Fitting a minibinder to the edge of a methyltransferase sheet

The edge of a β-sheet poses two chemical problems at once. Its backbone amides and carbonyls need hydrogen-bond partners, while the nonpolar side chains around it need a cover of matching shape that does not strand nearby charges. The target here, a methyltransferase from unclassified Chloroflexota (possibly one domain of the protein), presents such an edge, rich in methionine and bordered by helices.

Target sequence: MVHALKEAYRILTPNGTMMDMRPLSVDVPLEIIHTGGRDNAGMIDTSPGIEFDVAAEDAIASVLKEGLFFERNVENFDFTLFWKSIRAMQAYIEEKWKDDVIISEEVWRQAKKLLKMYRPQSKIRVGIQMKMGKYEKLG

Starting binder, 64 residues: RRRRIYFIFIDPGYDEYKFRRSSRFKFFPFDDEILEKIEDLIDDNDDDVVFIMWDPPFFLPFEL

Here is the predicted structure of the unmutated complex.
Amino acid sequence: MVHALKEAYRILTPNGTMMDMRPLSVDVPLEIIHTGGRDNAGMIDTSPGIEFDVAAEDAIASVLKEGLFFERNVENFDFTLFWKSIRAMQAYIEEKWKDDVIISEEVWRQAKKLLKMYRPQSKIRVGIQMKMGKYEKLG
Amino acid sequence: RRRRIYFIFIDPGYDEYKFRRSSRFKFFPFDDEILEKIEDLIDDNDDDVVFIMWDPPFFLPFEL
Repeated sequence: MVHALKEAYRILTPNGTMMDMRPLSVDVPLEIIHTGGRDNAGMIDTSPGIEFDVAAEDAIASVLKEGLFFERNVENFDFTLFWKSIRAMQAYIEEKWKDDVIISEEVWRQAKKLLKMYRPQSKIRVGIQMKMGKYEKLG
Repeated sequence: RRRRIYFIFIDPGYDEYKFRRSSRFKFFPFDDEILEKIEDLIDDNDDDVVFIMWDPPFFLPFEL
């Protein structure tokens, strides 16, 4: 990780910008949205991604401490995903989130129940917490 | 002069990938919410930008 950030430093011109964007490993609700509002089916466990997040934060802190970059701005924001079915969400997880999240059988069963209850006007909603940092090359 | 945009993809088994140089940020299929946030943070005077794409890049389509 630090080697990659130092490579970014090497290739950037003076005053060049490094952007960092990551999903945060914070548990989030799996929600079922419908015309009447939103129901919580349970929590998505994002703890498998914590080790990677800590390593990324440590690498950034290291290059800041070395005086290679200056932190200009760091913001958190939500990024919302929707699926029409359990199968669509499970396919997305297998392709994009494999080994990064844990969703219990109880949460899946509740999501399925809620989707059926509010058909045809129901969807799965997940709000992903994102972090974006802007860093400028020093020198 | 065109803006230079680099993407470095970081994998736990690798320190870096240099993926592509681009003069236009729109060549990557970011979601509109993500693009809006990027545009809020990137100044028109930022001539040279490296975007660090942490593996796995799970919220964005990343085929080039």

All structures and outcomes here are computed, with each verdict resting on a predicted interface and none on an experiment.

In the starting model, the binder's third strand pairs with the target backbone at T17 and M19. Its first strand lies against the target's N-terminal helix, its helix crosses the target's sheet, and its C-terminal loop reaches toward target W97. Each mutant carries substitutions in the binder and is compared with the running best from which it is made.

1. The first mutant is I34V/F51Q. In the binder's helix, I34 touches target M21, F77 and F79, while F51 in the third strand rests on target M19. Predicted binding is weaker, and the starting design remains the running best. The mutant cannot be placed on the target with confidence, so its contacts are unknown. Loss of nonpolar surface is a plausible cause, but the two substitutions cannot be separated.

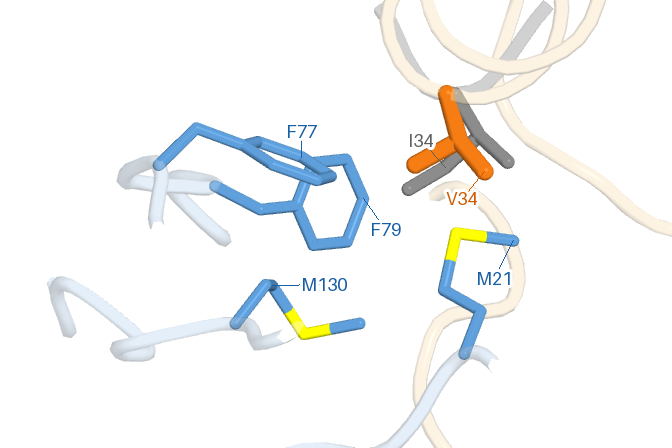
I34V beside target M21, F77, F79 and M130, with the old side chain gray, the new one orange and target residues blue. These views use one predicted model apiece and draw its polar contacts as dashes; the text counts only contacts that most of the models share.

2. G13R adds a side chain at a binder loop position that has no consistent contact with the target. Predicted binding is stronger, and G13R is carried forward. The arginine lies against target F52 and forms a salt bridge with target D99, while binder I52 gains a backbone hydrogen bond to target M21. A long cationic side chain probably suits this mixed aromatic and acidic patch.

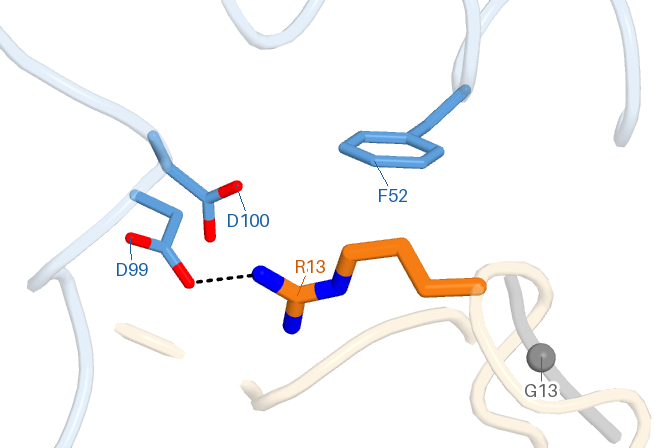
G13R near target F52, D99 and D100, with the old binder laid onto the new pose.

3. D48E lengthens a third-strand acid that touches target L12 and T13, hydrogen-bonds to T13 and pairs with the target backbone at T17. Predicted binding is essentially unchanged, so aspartate stays. Glutamate makes the same hydrogen bonds, suggesting that this end of the strand accommodates an extra methylene without profiting from it.

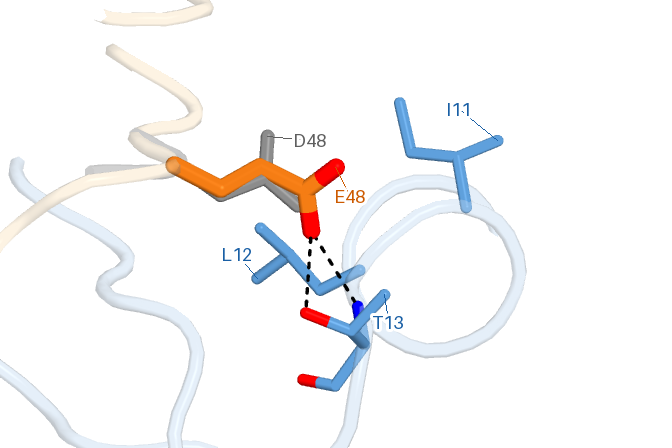
D48E beside target I11, L12 and T13.

4. F51I replaces the third-strand ring that, in the running best, covers target M19, D20 and M21. The mutant has weaker predicted binding and is set aside. Of those partners, isoleucine reaches only M19, and binder I38 also loses contact with target M132. Hydrophobicity alone seems insufficient here, since a compact, branched side chain covers less of the sheet than a ring.

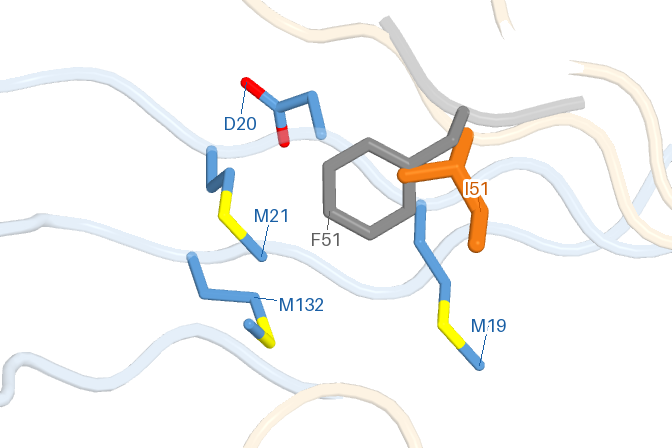
F51I with target M19, D20, M21 and M132.

5. F59W/E63Y alters the binder's C-terminal loop, where F59 nestles among target M21, P23, F79 and M130, and E63 sits near the like charge of target E95. Little changes in predicted binding, and neither substitution is kept. Tryptophan touches the same residues, tyrosine finds no lasting partner, and binder D43 loses its salt bridge to target K134. The substitutions may each be neutral, or their effects may cancel.

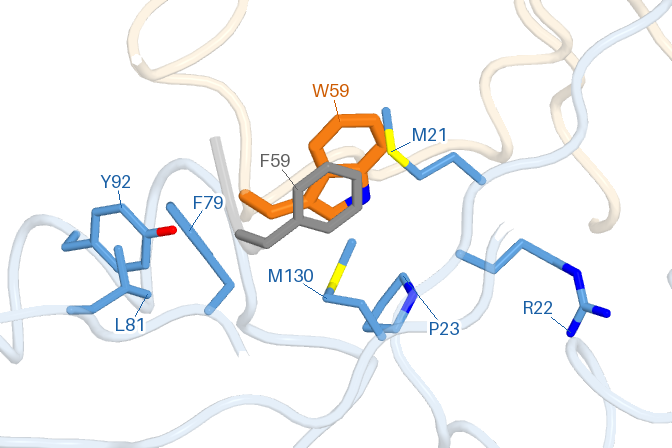
F59W among target residues including M21, P23, F79 and M130.

6. F58M exchanges a loop ring for a flexible thioether. Binder F58 contacts target P23, W97, D100 and I128, and its backbone hydrogen-bonds to target Y92 and W97. Predicted binding weakens, so phenylalanine stays. Methionine keeps most of these partners but loses the D100 contact and the bond to W97; farther away, binder D46 and D48 also lose hydrogen bonds. The ring may seat the loop better than methionine does.

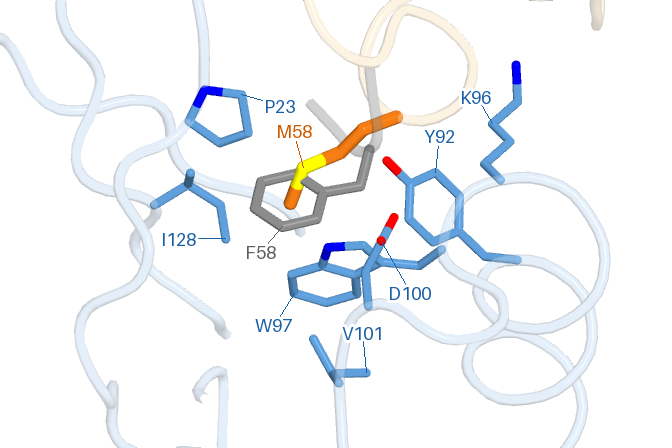
F58M among target residues including P23, Y92, W97, D100 and I128.

7. V50A trims a third-strand residue that faces target A8, I11 and L12 while its backbone pairs with target T17 and M19. Predicted binding is much stronger, and the mutant becomes the running best. Alanine preserves the pairing and still touches A8 and L12, though no longer I11. The contacts do not explain so large a gain. One possibility is that valine crowds the target helix and a methyl group lets the strand settle.

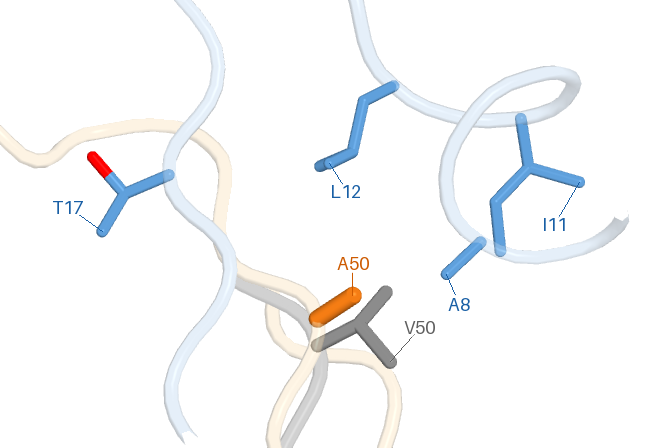
V50A with target A8, I11, L12 and T17.

8. P57K/F58R places positive charges in the binder's C-terminal loop. P57 only grazes target K96, whereas F58 contacts target P23, W97, D100, V101 and I128. The pair gives stronger predicted binding, and both are kept. Lysine forms a salt bridge with target D100 and hydrogen-bonds to the K96 backbone. Arginine retains contact with P23, W97 and D100. Charge complementarity near D100 is a likely contributor, although neither substitution can be credited alone.

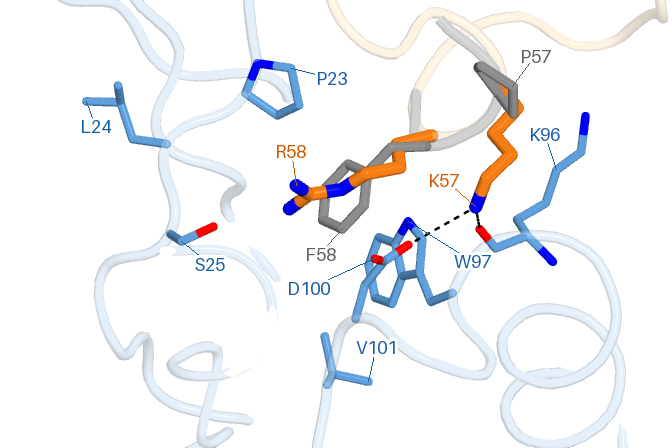
P57K and F58R near target residues including P23, K96, W97 and D100.

9. I10Y/L41M changes separate parts of the binder. First-strand I10 touches target A4, and helical L41 lies on target M19, N73, E75 and M132. Predicted binding strengthens, making this the running best. Tyrosine rests against target M1 and hydrogen-bonds to its backbone, while methionine trades M19 for target G133. Binder D15 gains a hydrogen bond to target H3, although binder R13 loses its contacts with target F52 and D100. Better anchoring of the target's N-terminus may contribute.

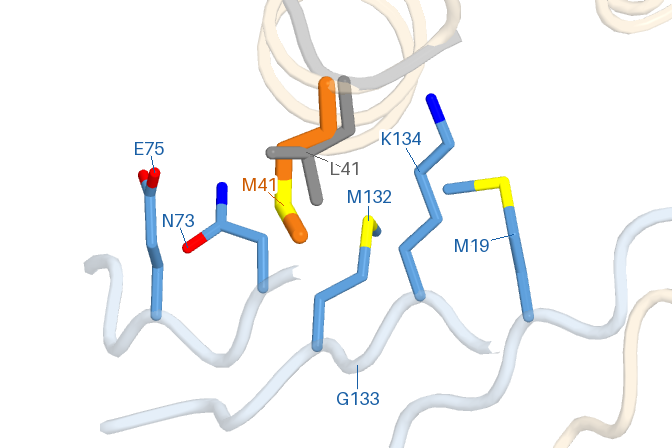
L41M with target M19, N73, E75, M132, G133 and K134.

10. E33Q/D55N converts two binder acids to amides. Helical E33 touches target F79 and hydrogen-bonds to both the side chain and backbone of target T80; loop residue D55 touches target F52 and lies near target D100. Predicted binding is weaker, and the pair is dropped. Glutamine loses the bond to the T80 side chain, while asparagine still touches F52. Any relief of repulsion from D100 appears to be outweighed, but this mutant alone cannot assign the cost.

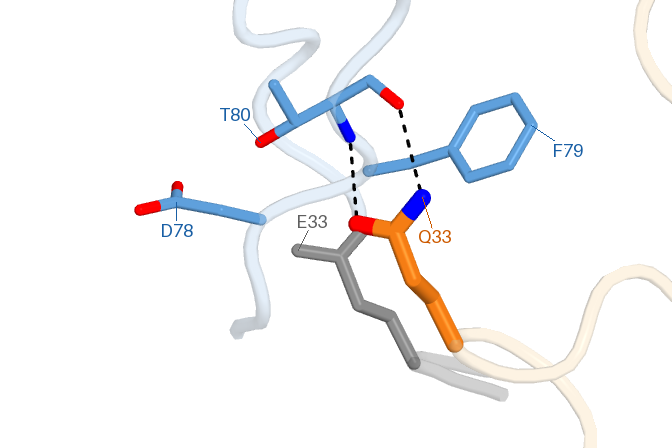
E33Q beside target D78, F79 and T80.

11. Y10I restores the original first-strand residue, removing the tyrosine that contacts and hydrogen-bonds to target M1. The reversion weakens predicted binding, so Y10 stays. Isoleucine returns to target A4, and the backbone hydrogen bond from binder D15 to target H3 disappears. Because binder M41 is present in both designs, this comparison isolates a benefit of tyrosine, probably its reach and its hydroxyl group.

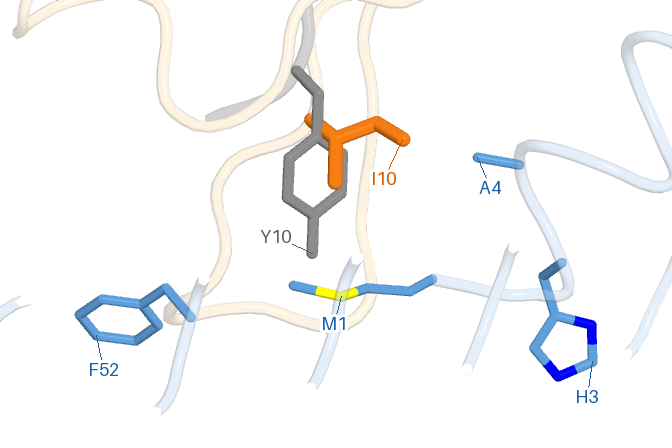
Y10I with target M1, H3, A4 and F52.

12. E33N/V49A shortens both the helical glutamate that engages target F79 and T80 and a third-strand valine that rests on target M19. Predicted binding is much weaker, and the running best stands. Asparagine touches F79 but loses T80 entirely, while alanine leaves M19 and only brushes target L12 and T17. Lost hydrogen bonding, lost nonpolar cover or both could account for the drop.

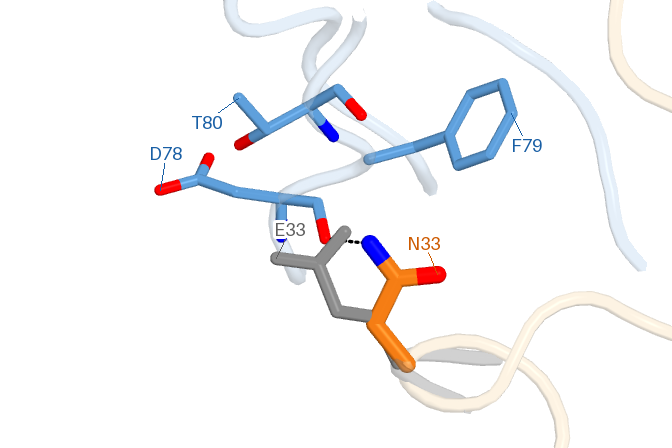
E33N beside target D78, F79 and T80.

13. Y17K replaces a ring on the binder's second strand that lies along target H3, A4 and E7. Predicted binding holds about level, and tyrosine is retained. Lysine touches the same residues and adds a hydrogen bond to H3. Its long aliphatic stem can apparently stand in for the ring against this helix.

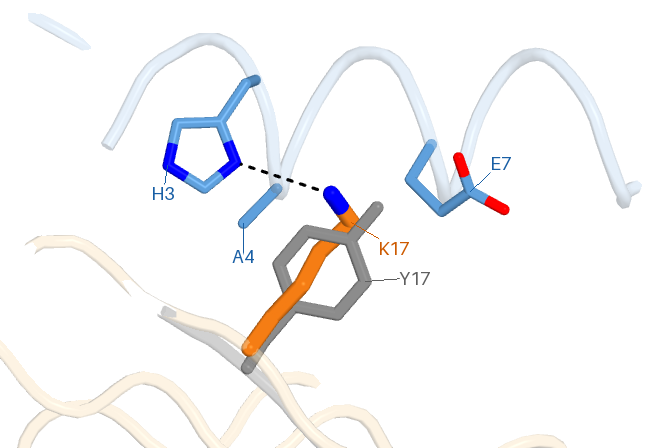
Y17K with target H3, A4 and E7.

14. W54K changes the end of the binder's third strand. The tryptophan sits among target M1, A4, L5, D20, R22 and F52, hydrogen-bonds to D20 and pairs with the target backbone at M21. The result is far weaker predicted binding, so W54 stays. Lysine keeps only F52, and binder Y10 also loses its hold on M1. The broad indole probably fills a pocket and supports neighboring contacts in a way that a slender, charged chain cannot.

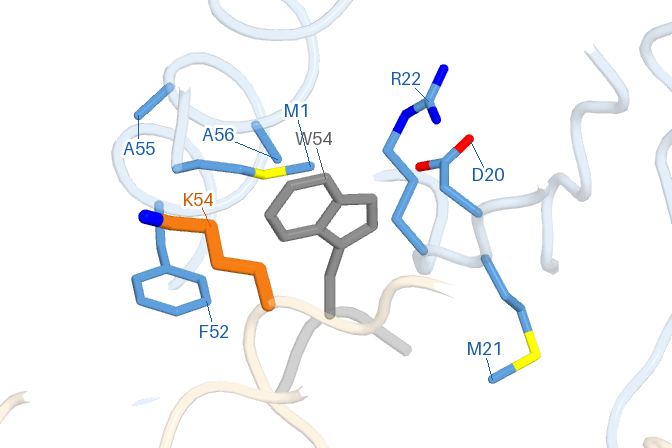
W54K among target residues including M1, D20, M21, R22 and F52.

15. I34F/F51L adds a ring to the binder's helix and removes one from its third strand. I34 contacts target M21, F77 and F79, while F51 now contacts target M19, M21 and M132. Predicted binding comes out weaker, and both substitutions are discarded. The new phenylalanine also reaches target M130, but leucine loses M132, and binder E33 loses its hydrogen bonds to target T80. The extra bulk may displace the helix, or leucine may share the shortcoming of isoleucine in mutant 4.

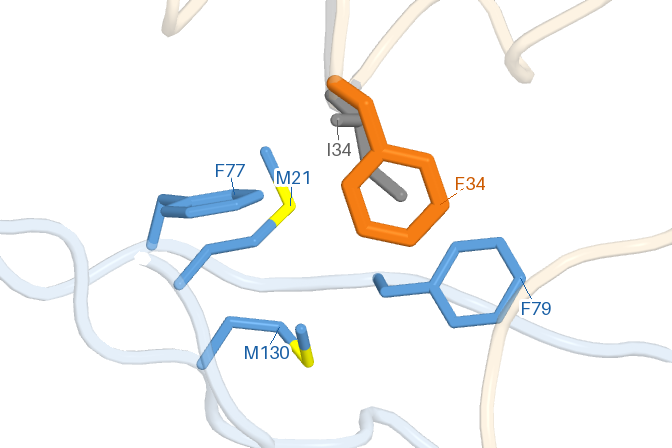
I34F with target M21, F77, F79 and M130.

16. E33Q, now on its own, neutralizes the glutamate that touches target F79 and hydrogen-bonds to target T80. There is no appreciable change in predicted binding, and E33 remains. Glutamine keeps both contacts and the bond to the T80 backbone, so the charge and the bond to the T80 side chain seem dispensable. By inference, the loss in mutant 10 comes from D55N, alone or in combination with E33Q.

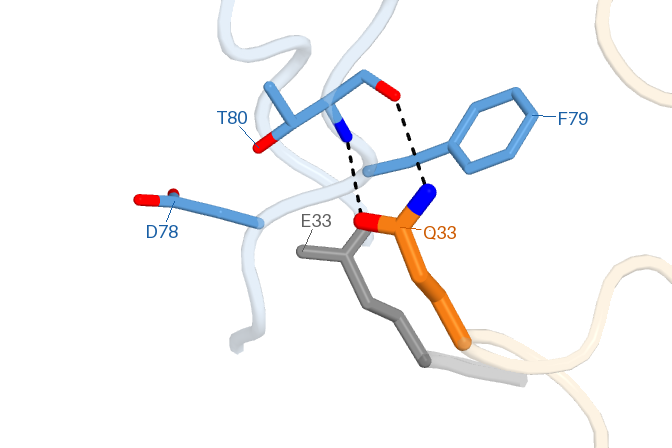
E33Q with target D78, F79 and T80.

17. K57L/R58G removes the adjacent positive charges from the binder's C-terminal loop. In the running best, K57 only skims target E95 and K96, while R58 lies against target P23, W97 and D100. Predicted binding is weaker, and neither substitution is adopted. Leucine makes marginal contact with K96, and glycine retains only a backbone hydrogen bond to W97. The missing arginine side chain is a plausible cause, though lysine's charge and the loop's flexibility may also matter.

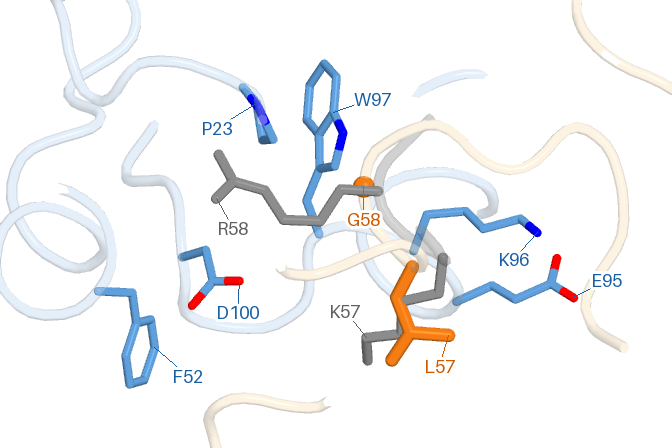
K57L and R58G near target residues including P23, E95, K96, W97 and D100.

The best design overall is mutant 9, which carries I10Y/G13R/L41M/V50A/P57K/F58R relative to the start. Its predicted binding is much stronger than that of the starting design, and its interface is modelled with confidence.

Final binder: RRRRIYFIFYDPRYDEYKFRRSSRFKFFPFDDEILEKIEDMIDDNDDDVAFIMWDPKRFLPFEL

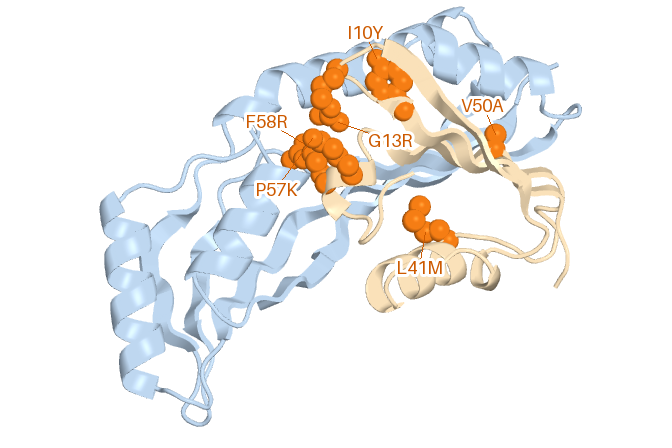
The whole final complex, with the target pale blue, the binder pale orange and the side chains that differ from the start as orange spheres.

Against this target, the predictions favor a binder strand, positions 48 to 54, that pairs with target T17, M19 and M21 and carries side chains of carefully matched size. On the binder, that means a small alanine at 50 facing the target helix, phenylalanine at 51 over the sheet's methionines, and tryptophan at 54 beside target D20.

Around that strand, they favor tyrosine at binder position 10 to reach the target's N-terminus, and lysine and arginine together at 57 and 58 near target W97 and D100. Arginine at 13 helps when introduced, although its contacts do not persist. Binder I34 and an aromatic residue at 59 cover target M21 and F79. There is latitude for glutamate or glutamine at binder position 33, either acid at 48, and tyrosine or lysine at 17.

The predictions argue against lysine at binder position 54, a smaller side chain at 51, isoleucine at 10 and methionine at 58. They also disfavor shortening 33 and 49 together, neutralizing 33 and 55 together, and replacing the basic pair at 57 and 58 with leucine and glycine.